Nanobody substitutions against a bacterial GCN5 N-acetyltransferase

Target sequence: MNRTIRELEPDDIDQIIAYFLEAKHEFLQGMGVNPNKLPDADSWKSLLNQDLNRPLPDKQFYYLIWELDNRPVGHSNINKIVFGQEAYMHLHLWQPQNRQTGHGVYFVNQSINKYFQTFNLQNLFCEPYALNPAPNKTLAKVGFELVKTYETTPGWLTFHQTVNQWVLSKENMPG

Starting nanobody: QVQLQESGGGLVQAGGSLRLSCAASGNISIIFAMGWYRQAPGKEREFVAAIFDKGVTEYADSVKGRFTISRDNAKNTVYLQMNSLKPEDTAVYYCASFQDRYWGQGTQVTVSS

Co-folded model of the target and the binder:
Amino acid sequence: MNRTIRELEPDDIDQIIAYFLEAKHEFLQGMGVNPNKLPDADSWKSLLNQDLNRPLPDKQFYYLIWELDNRPVGHSNINKIVFGQEAYMHLHLWQPQNRQTGHGVYFVNQSINKYFQTFNLQNLFCEPYALNPAPNKTLAKVGFELVKTYETTPGWLTFHQTVNQWVLSKENMPG
Amino acid sequence: QVQLQESGGGLVQAGGSLRLSCAASGNISIIFAMGWYRQAPGKEREFVAAIFDKGVTEYADSVKGRFTISRDNAKNTVYLQMNSLKPEDTAVYYCASFQDRYWGQGTQVTVSS
Repeated sequence: MNRTIRELEPDDIDQIIAYFLEAKHEFLQGMGVNPNKLPDADSWKSLLNQDLNRPLPDKQFYYLIWELDNRPVGHSNINKIVFGQEAYMHLHLWQPQNRQTGHGVYFVNQSINKYFQTFNLQNLFCEPYALNPAPNKTLAKVGFELVKTYETTPGWLTFHQTVNQWVLSKENMPG
Repeated sequence: QVQLQESGGGLVQAGGSLRLSCAASGNISIIFAMGWYRQAPGKEREFVAAIFDKGVTEYADSVKGRFTISRDNAKNTVYLQMNSLKPEDTAVYYCASFQDRYWGQGTQVTVSS
């Protein structure tokens, strides 16, 4: 099985949006998302397309597509990008049958390497919903350090929730 | 490209009211939601309120019941009505679009005791 990552292309945007807009509300809530904060498909597509052509120092988002045998199966993205310093990572496997198979750890490791190299990062943060076990387990396996657990609204799509803040420094990147 | 311009800040006595405005111009068809943040001297910027196209509003606990966010789609403008102002509300107030894409330059609100 061939596992690859690649940068987002315009043709990928519909699948990313469908992952959220077609999901059951219980699934969204389980990962800390408020379904009532999701934009419509056309608005979301326009937003993502606008960012694709920004130079790296100016990017507000950066997406990587995860593929099994050249078939897209998920994505990762970063936001809150401070070029040369830090960013916040998000992770999504689209299909349940691909979860808990070890593919997530592989894809996260490859994505981390791409983010650190591309944005010259010193630290990479991830703040999953504390009650969502899958990303928290994956981050521990990859080698992120759990720094704190606290309440916040971590982004525009989320509700007020308890999050686990995980950090990976450049010095501690997995080999 | 979108530009956001805040207005309506100023000096007000505790217990008073102010209304902030945030006018959006440019390619506004890509704006799904708008909100307000504030930053007091020596503190980190904090969330205040947001309004979404589907009618969802959200408020920080510190302002619930005192502040009301609203919007006039014909003018592409979002408002923050601030009542029962306290000295703790003193800050620069910033307007932001969905996903923090665009920011205004900020408007100063000063609440004297």

The site combines a helical stretch of the target, including Lys37, Ser43, Leu47 and Gln50, with loop residues such as Pro39, Gln60, Phe61, Trp156 and Leu157. It offers both nonpolar surface and hydrogen-bonding groups, and all three of the nanobody's binding loops (CDR1 to CDR3) reach it.

All structures and outcomes here come from computational prediction, and real binding may differ. Numbering runs sequentially along each chain and follows no antibody scheme. Substitutions are always in the nanobody, and each variant is compared with the working design, the best so far.

1. What does Gln99→Arg + Asp100→Asn do? In CDR3, Gln99 lies against target Phe61 and Trp156, while Asp100 hydrogen-bonds to target Gln60 and Trp156. Result: The predicted effect is negative, and the starting design stays. The variant cannot be placed reliably on the target. A long, charged arginine may fit poorly beside the aromatic rings, but neither substitution is tested alone.

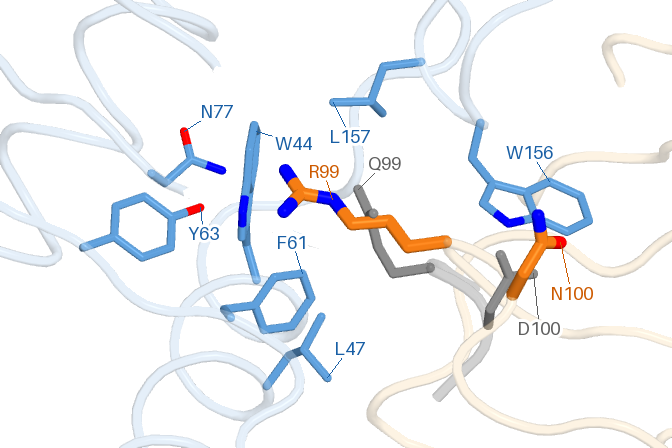
Gln99→Arg + Asp100→Asn near target Phe61 and Trp156, with old side chains in gray, new ones in orange and target residues in blue. Throughout, dashed lines are the polar contacts of just the one model drawn; only those that persist from model to model count as bonds in the text.

2. How does Ser29→Ala + Ala33→Ile fare? In CDR1, Ser29 grazes target Ser43 and Ala33 rests against target Trp156. Result: The pair is computed to be unfavorable and is dropped. No dependable binding arrangement emerges. One possibility is that branched isoleucine needs more room than the tryptophan leaves.

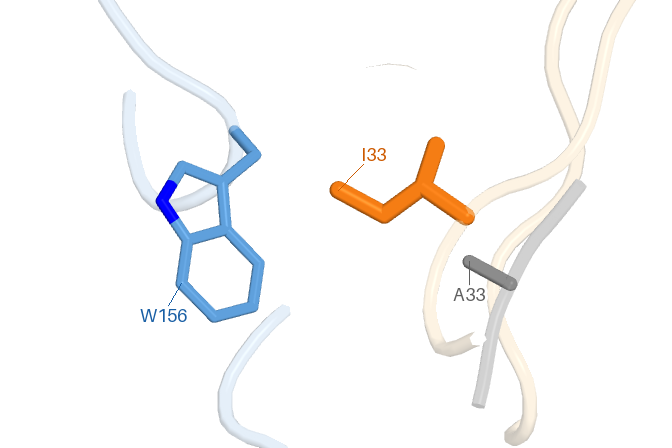
Ala33→Ile beside target Trp156.

3. What about Phe32→Trp + Ala33→Gly + Phe52→Tyr? Phe32 covers target Lys37, Leu38 and Pro39, Ala33 meets target Trp156, and Phe52 in CDR2 touches target Lys37 and Trp156. Result: This set is predicted to impair binding, so the starting design remains. The variant's position is uncertain. Extra bulk at 32 or loss of the methyl group at 33 could be responsible, though the effects cannot be separated.

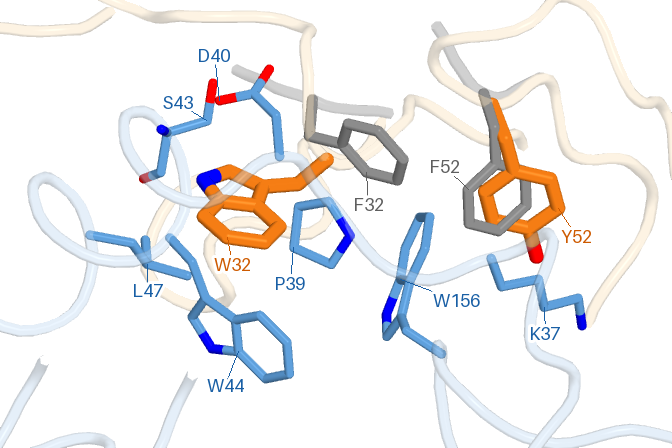
Phe32→Trp and Phe52→Tyr near target Lys37, Pro39 and Trp156, with the variant overlaid on the earlier pose.

4. What happens with Gln99→Gly alone? This removes the side chain lying against target Phe61 and Trp156. Result: The predicted effect is positive, and the variant becomes the working design. The nanobody shifts, Gly99 makes a backbone-to-backbone hydrogen bond with target Lys80, and Asn27 gains a hydrogen bond to target Gln50. Glycine's small size and flexibility probably let CDR3 settle differently. That appears to outweigh the losses, which include the salt bridge from Arg101 to target Asp51.

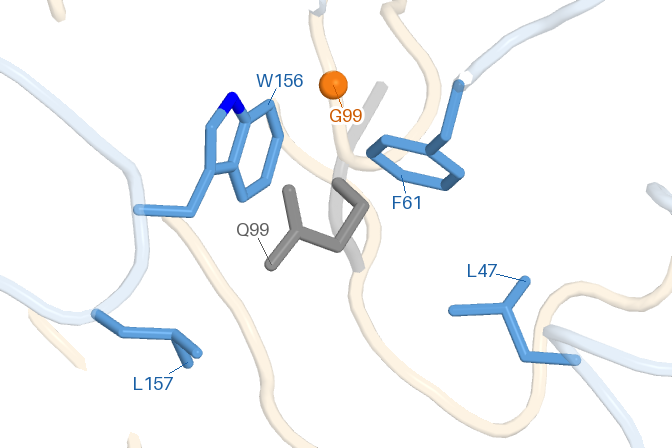
Gln99→Gly among target Leu47, Phe61, Trp156 and Leu157.

5. How does Phe52→Glu + Asp53→Thr + Tyr102→Gln compare? Phe52 contacts target Lys37 and Trp156, and Asp53 hydrogen-bonds to target Ser43 and the Asp40 backbone. Tyr102 lies along target Gln60 and hydrogen-bonds to target Arg54 and the Asp58 backbone. Result: The combination is computed to be strongly unfavorable and is discarded. It finds no clear placement. Replacing aromatic rings with flexible polar side chains plausibly removes support from both CDR2 and CDR3.

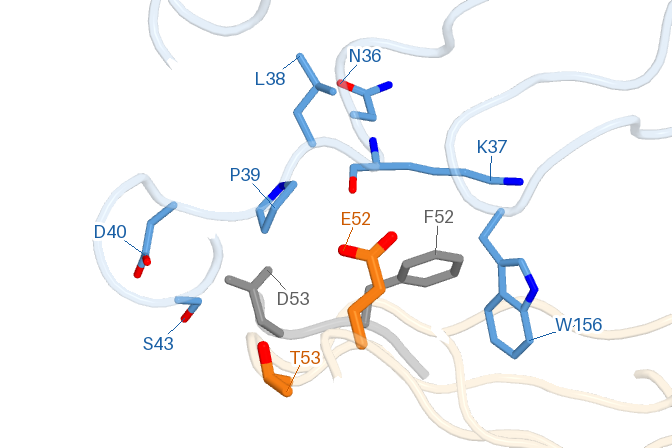
Phe52→Glu + Asp53→Thr near target Lys37, Asp40, Ser43 and Trp156, with the variant superimposed on the earlier pose.

6. What comes of Phe52→Leu + Gly99→Tyr? Phe52 sits against target Lys37 and Trp156, and Gly99 bonds through its backbone to target Lys80. Result: Predicted binding is greatly impaired, and the working design stands. The complex is too uncertain to read contacts from. Leucine lacks the flat face of phenylalanine, and tyrosine may crowd CDR3, so either could contribute.

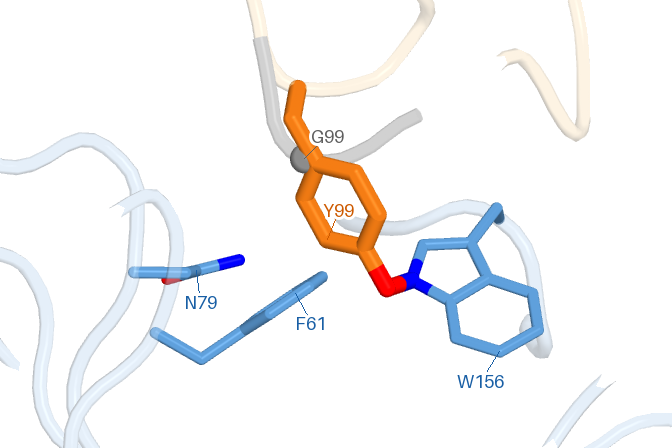
Gly99→Tyr near target Phe61, Asn79 and Trp156.

7. What is the effect of Asn27→Thr + Ile31→Val + Asp53→Tyr + Tyr102→Arg? Asn27 hydrogen-bonds to target Gln50, and Ile31 brushes target Ser43. Asp53 bonds to target Asp40 and Ser43, and Tyr102 to target Arg54 and Asp58. Result: The predicted effect is strongly negative, and nothing is carried forward. No reliable complex is obtained. Several hydrogen bonds are put at risk together, and the new arginine might be repelled by target Arg54.

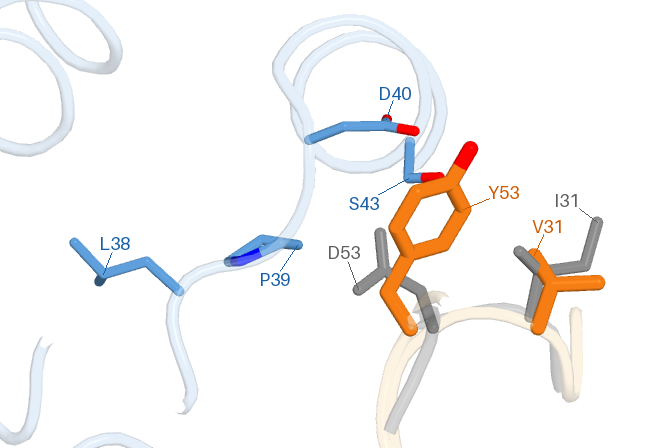
Asp53→Tyr and Ile31→Val near target Pro39, Asp40 and Ser43, with the variant overlaid on the earlier pose.

8. Where does Ile30→Thr + Phe52→Tyr + Asp53→Gln lead? Ile30 has no consistent contact, Phe52 meets target Lys37 and Trp156, and Asp53 makes its hydrogen bonds close to the like charge of target Asp40. Result: The trio is predicted to improve binding and forms the new working design. Thr30 settles against target Ser46, Leu47 and Gln50. Tyr52 keeps the ring contacts and adds a hydrogen bond to the backbone of target Trp156, while Gln53 preserves the bonds at its position without the charge repulsion. Any of these could help, and the gain suggests that Tyr52 was not the main problem in variant 3.

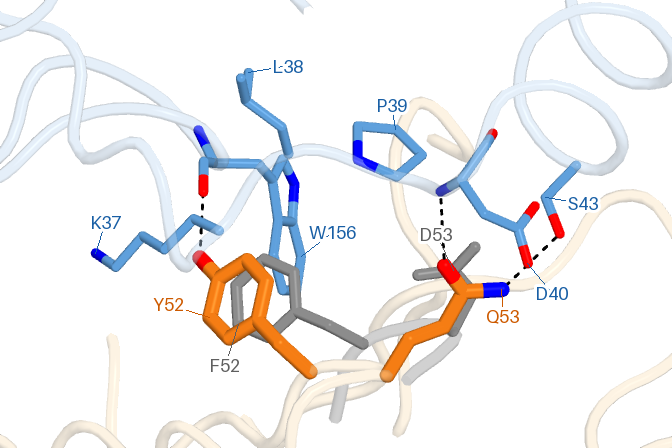
Asp53→Gln and Phe52→Tyr beside target Lys37, Asp40, Ser43 and Trp156.

9. What does Asn27→Gly do? This CDR1 asparagine hydrogen-bonds to target Gln50. Result: The substitution is computed to be unfavorable, so Asn27 stays. Glycine only skims target Gln50, and Thr30 loses its contact with the same residue. Although Phe32 picks up contacts along the target helix, the asparagine's bond seems to be a useful anchor for the loop.

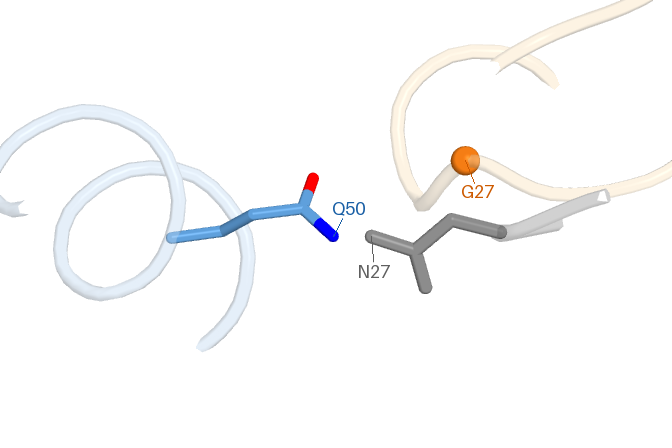
Asn27→Gly beside target Gln50, with the previous nanobody overlaid on the new pose.

10. And Glu58→Tyr? Glu58, in CDR2, forms a salt bridge with target Lys37. Result: This one substitution has a large negative predicted effect and is rejected. The nanobody no longer has a well-defined position. Tyrosine is bulkier and uncharged, so the likely cause is loss of the charge pairing, perhaps with some crowding.

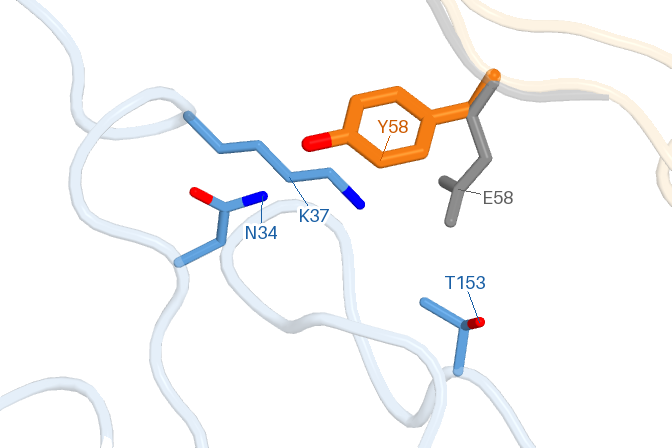
Glu58→Tyr near target Asn34, Lys37 and Thr153, with the variant superimposed on the earlier pose.

11. How does Phe98→Tyr + Gly99→Ala turn out? Phe98 nestles among target Leu47, Phe61, Trp156 and Leu157, while Gly99 now only grazes target Gln60 and Phe61. Result: The pair is predicted to impair binding and is not kept. Tyr98 retains its neighbors except for target Phe61, and Ala99 adds only a glancing contact with target Trp156. Even a methyl group at 99 may disturb the loop, though this variant alone cannot exclude the tyrosine.

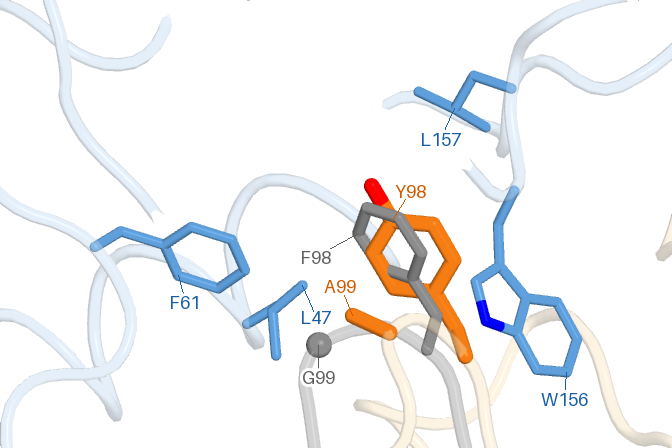
Phe98→Tyr + Gly99→Ala among target Leu47, Phe61, Trp156 and Leu157.

12. What follows from Thr30→Phe + Phe32→Val + Tyr52→Met + Asp100→Glu? Thr30 touches target Ser46, Leu47 and Gln50, and Phe32 touches target Pro39 and Leu157. Tyr52 contacts target Lys37 and Trp156, and Asp100 brushes target Gln60. Result: The set is computed to be highly unfavorable, leaving the working design as it is. Its placement is unresolved. A large ring at 30 may collide with the helix, and methionine at 52 gives up both a ring and a hydrogen bond.

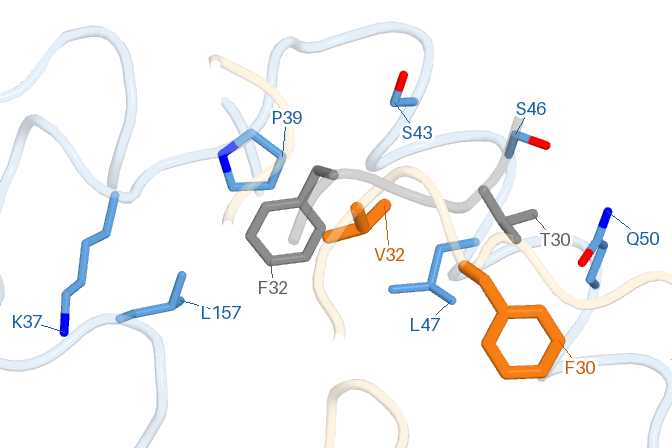
Phe32→Val and Thr30→Phe near target Pro39, Ser46, Leu47 and Gln50.

13. What about Met34→Leu + Lys54→Ser? The nanobody's Met34 lightly touches target Trp156, and its Lys54 lies against target Asn36. Result: The predicted effect is strongly negative, and both original residues stay. Leu34 keeps the light contact, and Ser54 hydrogen-bonds to the backbone of target Asn36. Other contacts are gained, but the bond from Asn27 to target Gln50 disappears. These changes do not readily explain so large a drop.

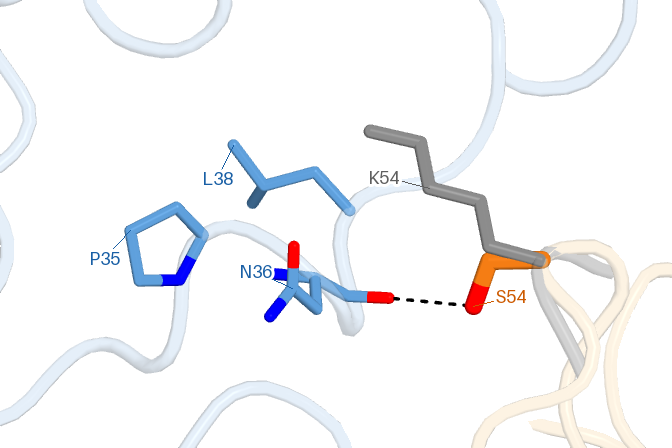
Lys54→Ser beside target Pro35, Asn36 and Leu38.

14. How does Ser29→Arg + Phe32→Ile fare? Ser29 skims target Ser43 and Ser46, while Phe32 contacts target Pro39 and Leu157. Result: The pair is computed to be favorable and joins the working design. Arg29 remains at the edge of the interface, and Ile32 now rests on target Pro39 and Ser43. A smaller branched side chain may fit this spot better, although the arginine's overall charge could also matter.

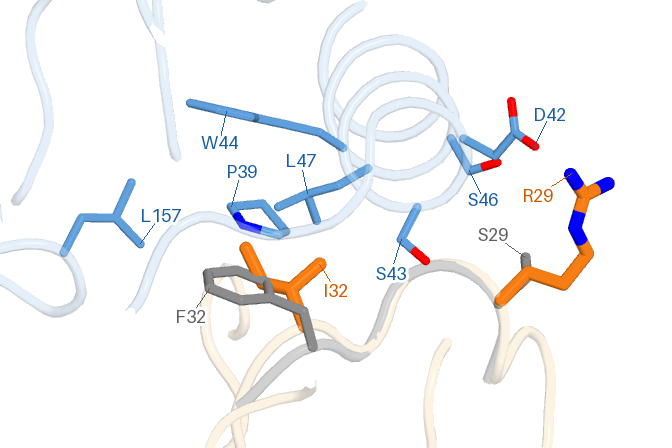
Phe32→Ile and Ser29→Arg near target Pro39, Asp42, Ser43 and Ser46.

15. What happens with Phe98→Tyr + Arg101→Glu? Phe98 sits among target Leu47, Phe61, Trp156 and Leu157. Arg101 lies along target Gln60 and bonds to it through the backbone. Result: Predicted binding improves, and both substitutions are kept. Tyr98 holds all the phenylalanine's contacts. Glu101 retains the backbone bond and also lies against target Trp156 and hydrogen-bonds to it, a plausible source of the gain. Since tyrosine is accepted here, Ala99 becomes the likelier cause of the loss in variant 11.

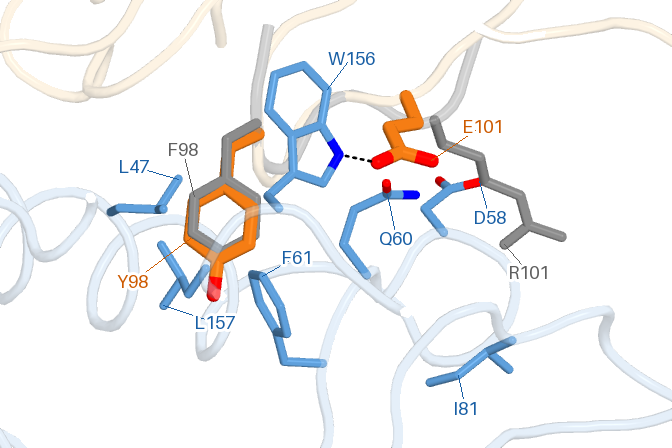
Phe98→Tyr + Arg101→Glu near target Leu47, Gln60, Phe61 and Trp156.

16. What does Asn27→Val + Thr30→Val + Val56→Gly + Asp100→Thr do? Asn27 bonds to target Gln50, Thr30 touches target Ser46, Leu47 and Gln50, and Val56 touches target Asn36. Asp100 now bonds to target Gln50 and forms a salt bridge with target Arg54. Result: The combination is predicted to impair binding severely and is set aside. Val27 reaches target Gln50 through its backbone, Val30 and Thr100 make only faint contacts, and Gly56 has no lasting one. New contacts elsewhere apparently cannot replace the lost hold on the helix and target Arg54.

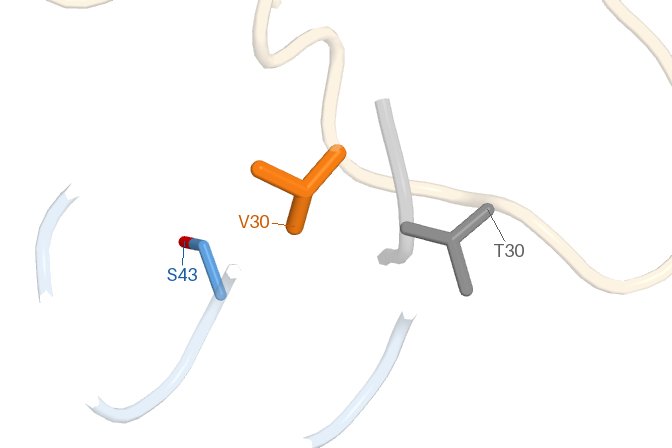
Thr30→Val near target Ser43, with the previous nanobody overlaid on the new pose.

17. What comes of Ile28→Thr + Ile32→Val + Asp100→Asn + Tyr102→Phe? Ile28 has no regular contact, and Ile32 touches target Pro39, Ser43 and Leu47. Asp100 engages target Gln50 and Arg54, while Tyr102 lies against target Arg54 and Gln60 and bonds to the target Asp58 backbone. Result: The predicted effect is positive, and the variant becomes the working design. Thr28 remains out of contact, and Val32 keeps target Pro39 and Ser43. Asn100 hydrogen-bonds to target Gln50 and Arg54, and Phe102 rests against target Arg54, Asp58 and Gln60. The charge at 100 and hydroxyl at 102 thus seem dispensable here, but the contacts leave the gain unexplained.

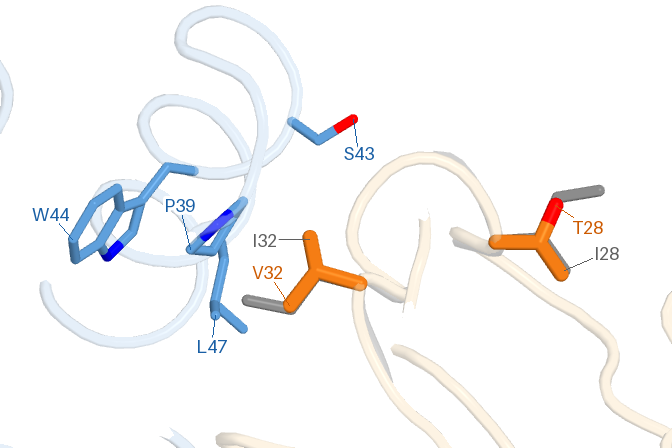
Ile32→Val and Ile28→Thr, shown with target Pro39, Ser43, Trp44 and Leu47.

Variant 17 is the best design overall. It is computed to be far more favorable than the start, and its interface is predicted with confidence.

Final nanobody: QVQLQESGGGLVQAGGSLRLSCAASGNTRTIVAMGWYRQAPGKEREFVAAIYQKGVTEYADSVKGRFTISRDNAKNTVYLQMNSLKPEDTAVYYCASYGNEFWGQGTQVTVSS

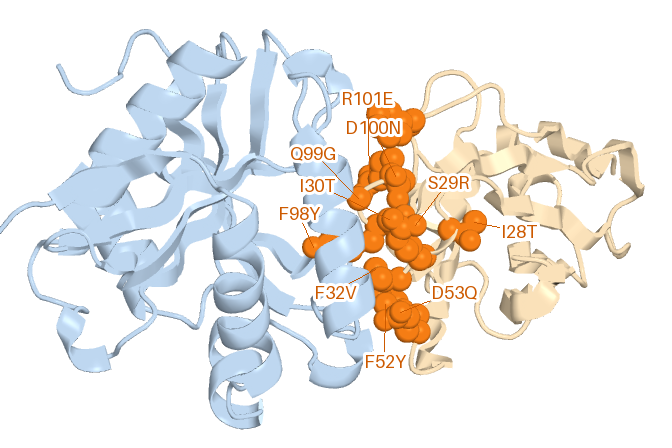
The final complex, with the target in pale blue, the nanobody in pale orange and side chains that differ from the start as orange spheres.

What does this target want from a binder? The predictions favor surrounding target Trp156, with an aromatic ring at nanobody position 98, tyrosine at 52, a small alanine at 33 and glutamate at 101. Along the target helix they favor Asn27 and Thr30 near Gln50, a compact branched side chain at 32 against Pro39, and neutral Gln53 beside Asp40 and Ser43. In CDR3 they favor glycine at 99, a hydrogen-bonding partner for target Gln50 and Arg54 at 100, and a ring at 102.

The clearest evidence, from single substitutions, supports Gly99, Asn27 and the salt bridge from Glu58 to target Lys37. The other preferences come from combined changes and are less certain. On that evidence, the predictions disfavor adding a side chain at 99, removing the ring at 52 or 102, and placing bulky residues at 30 or 33.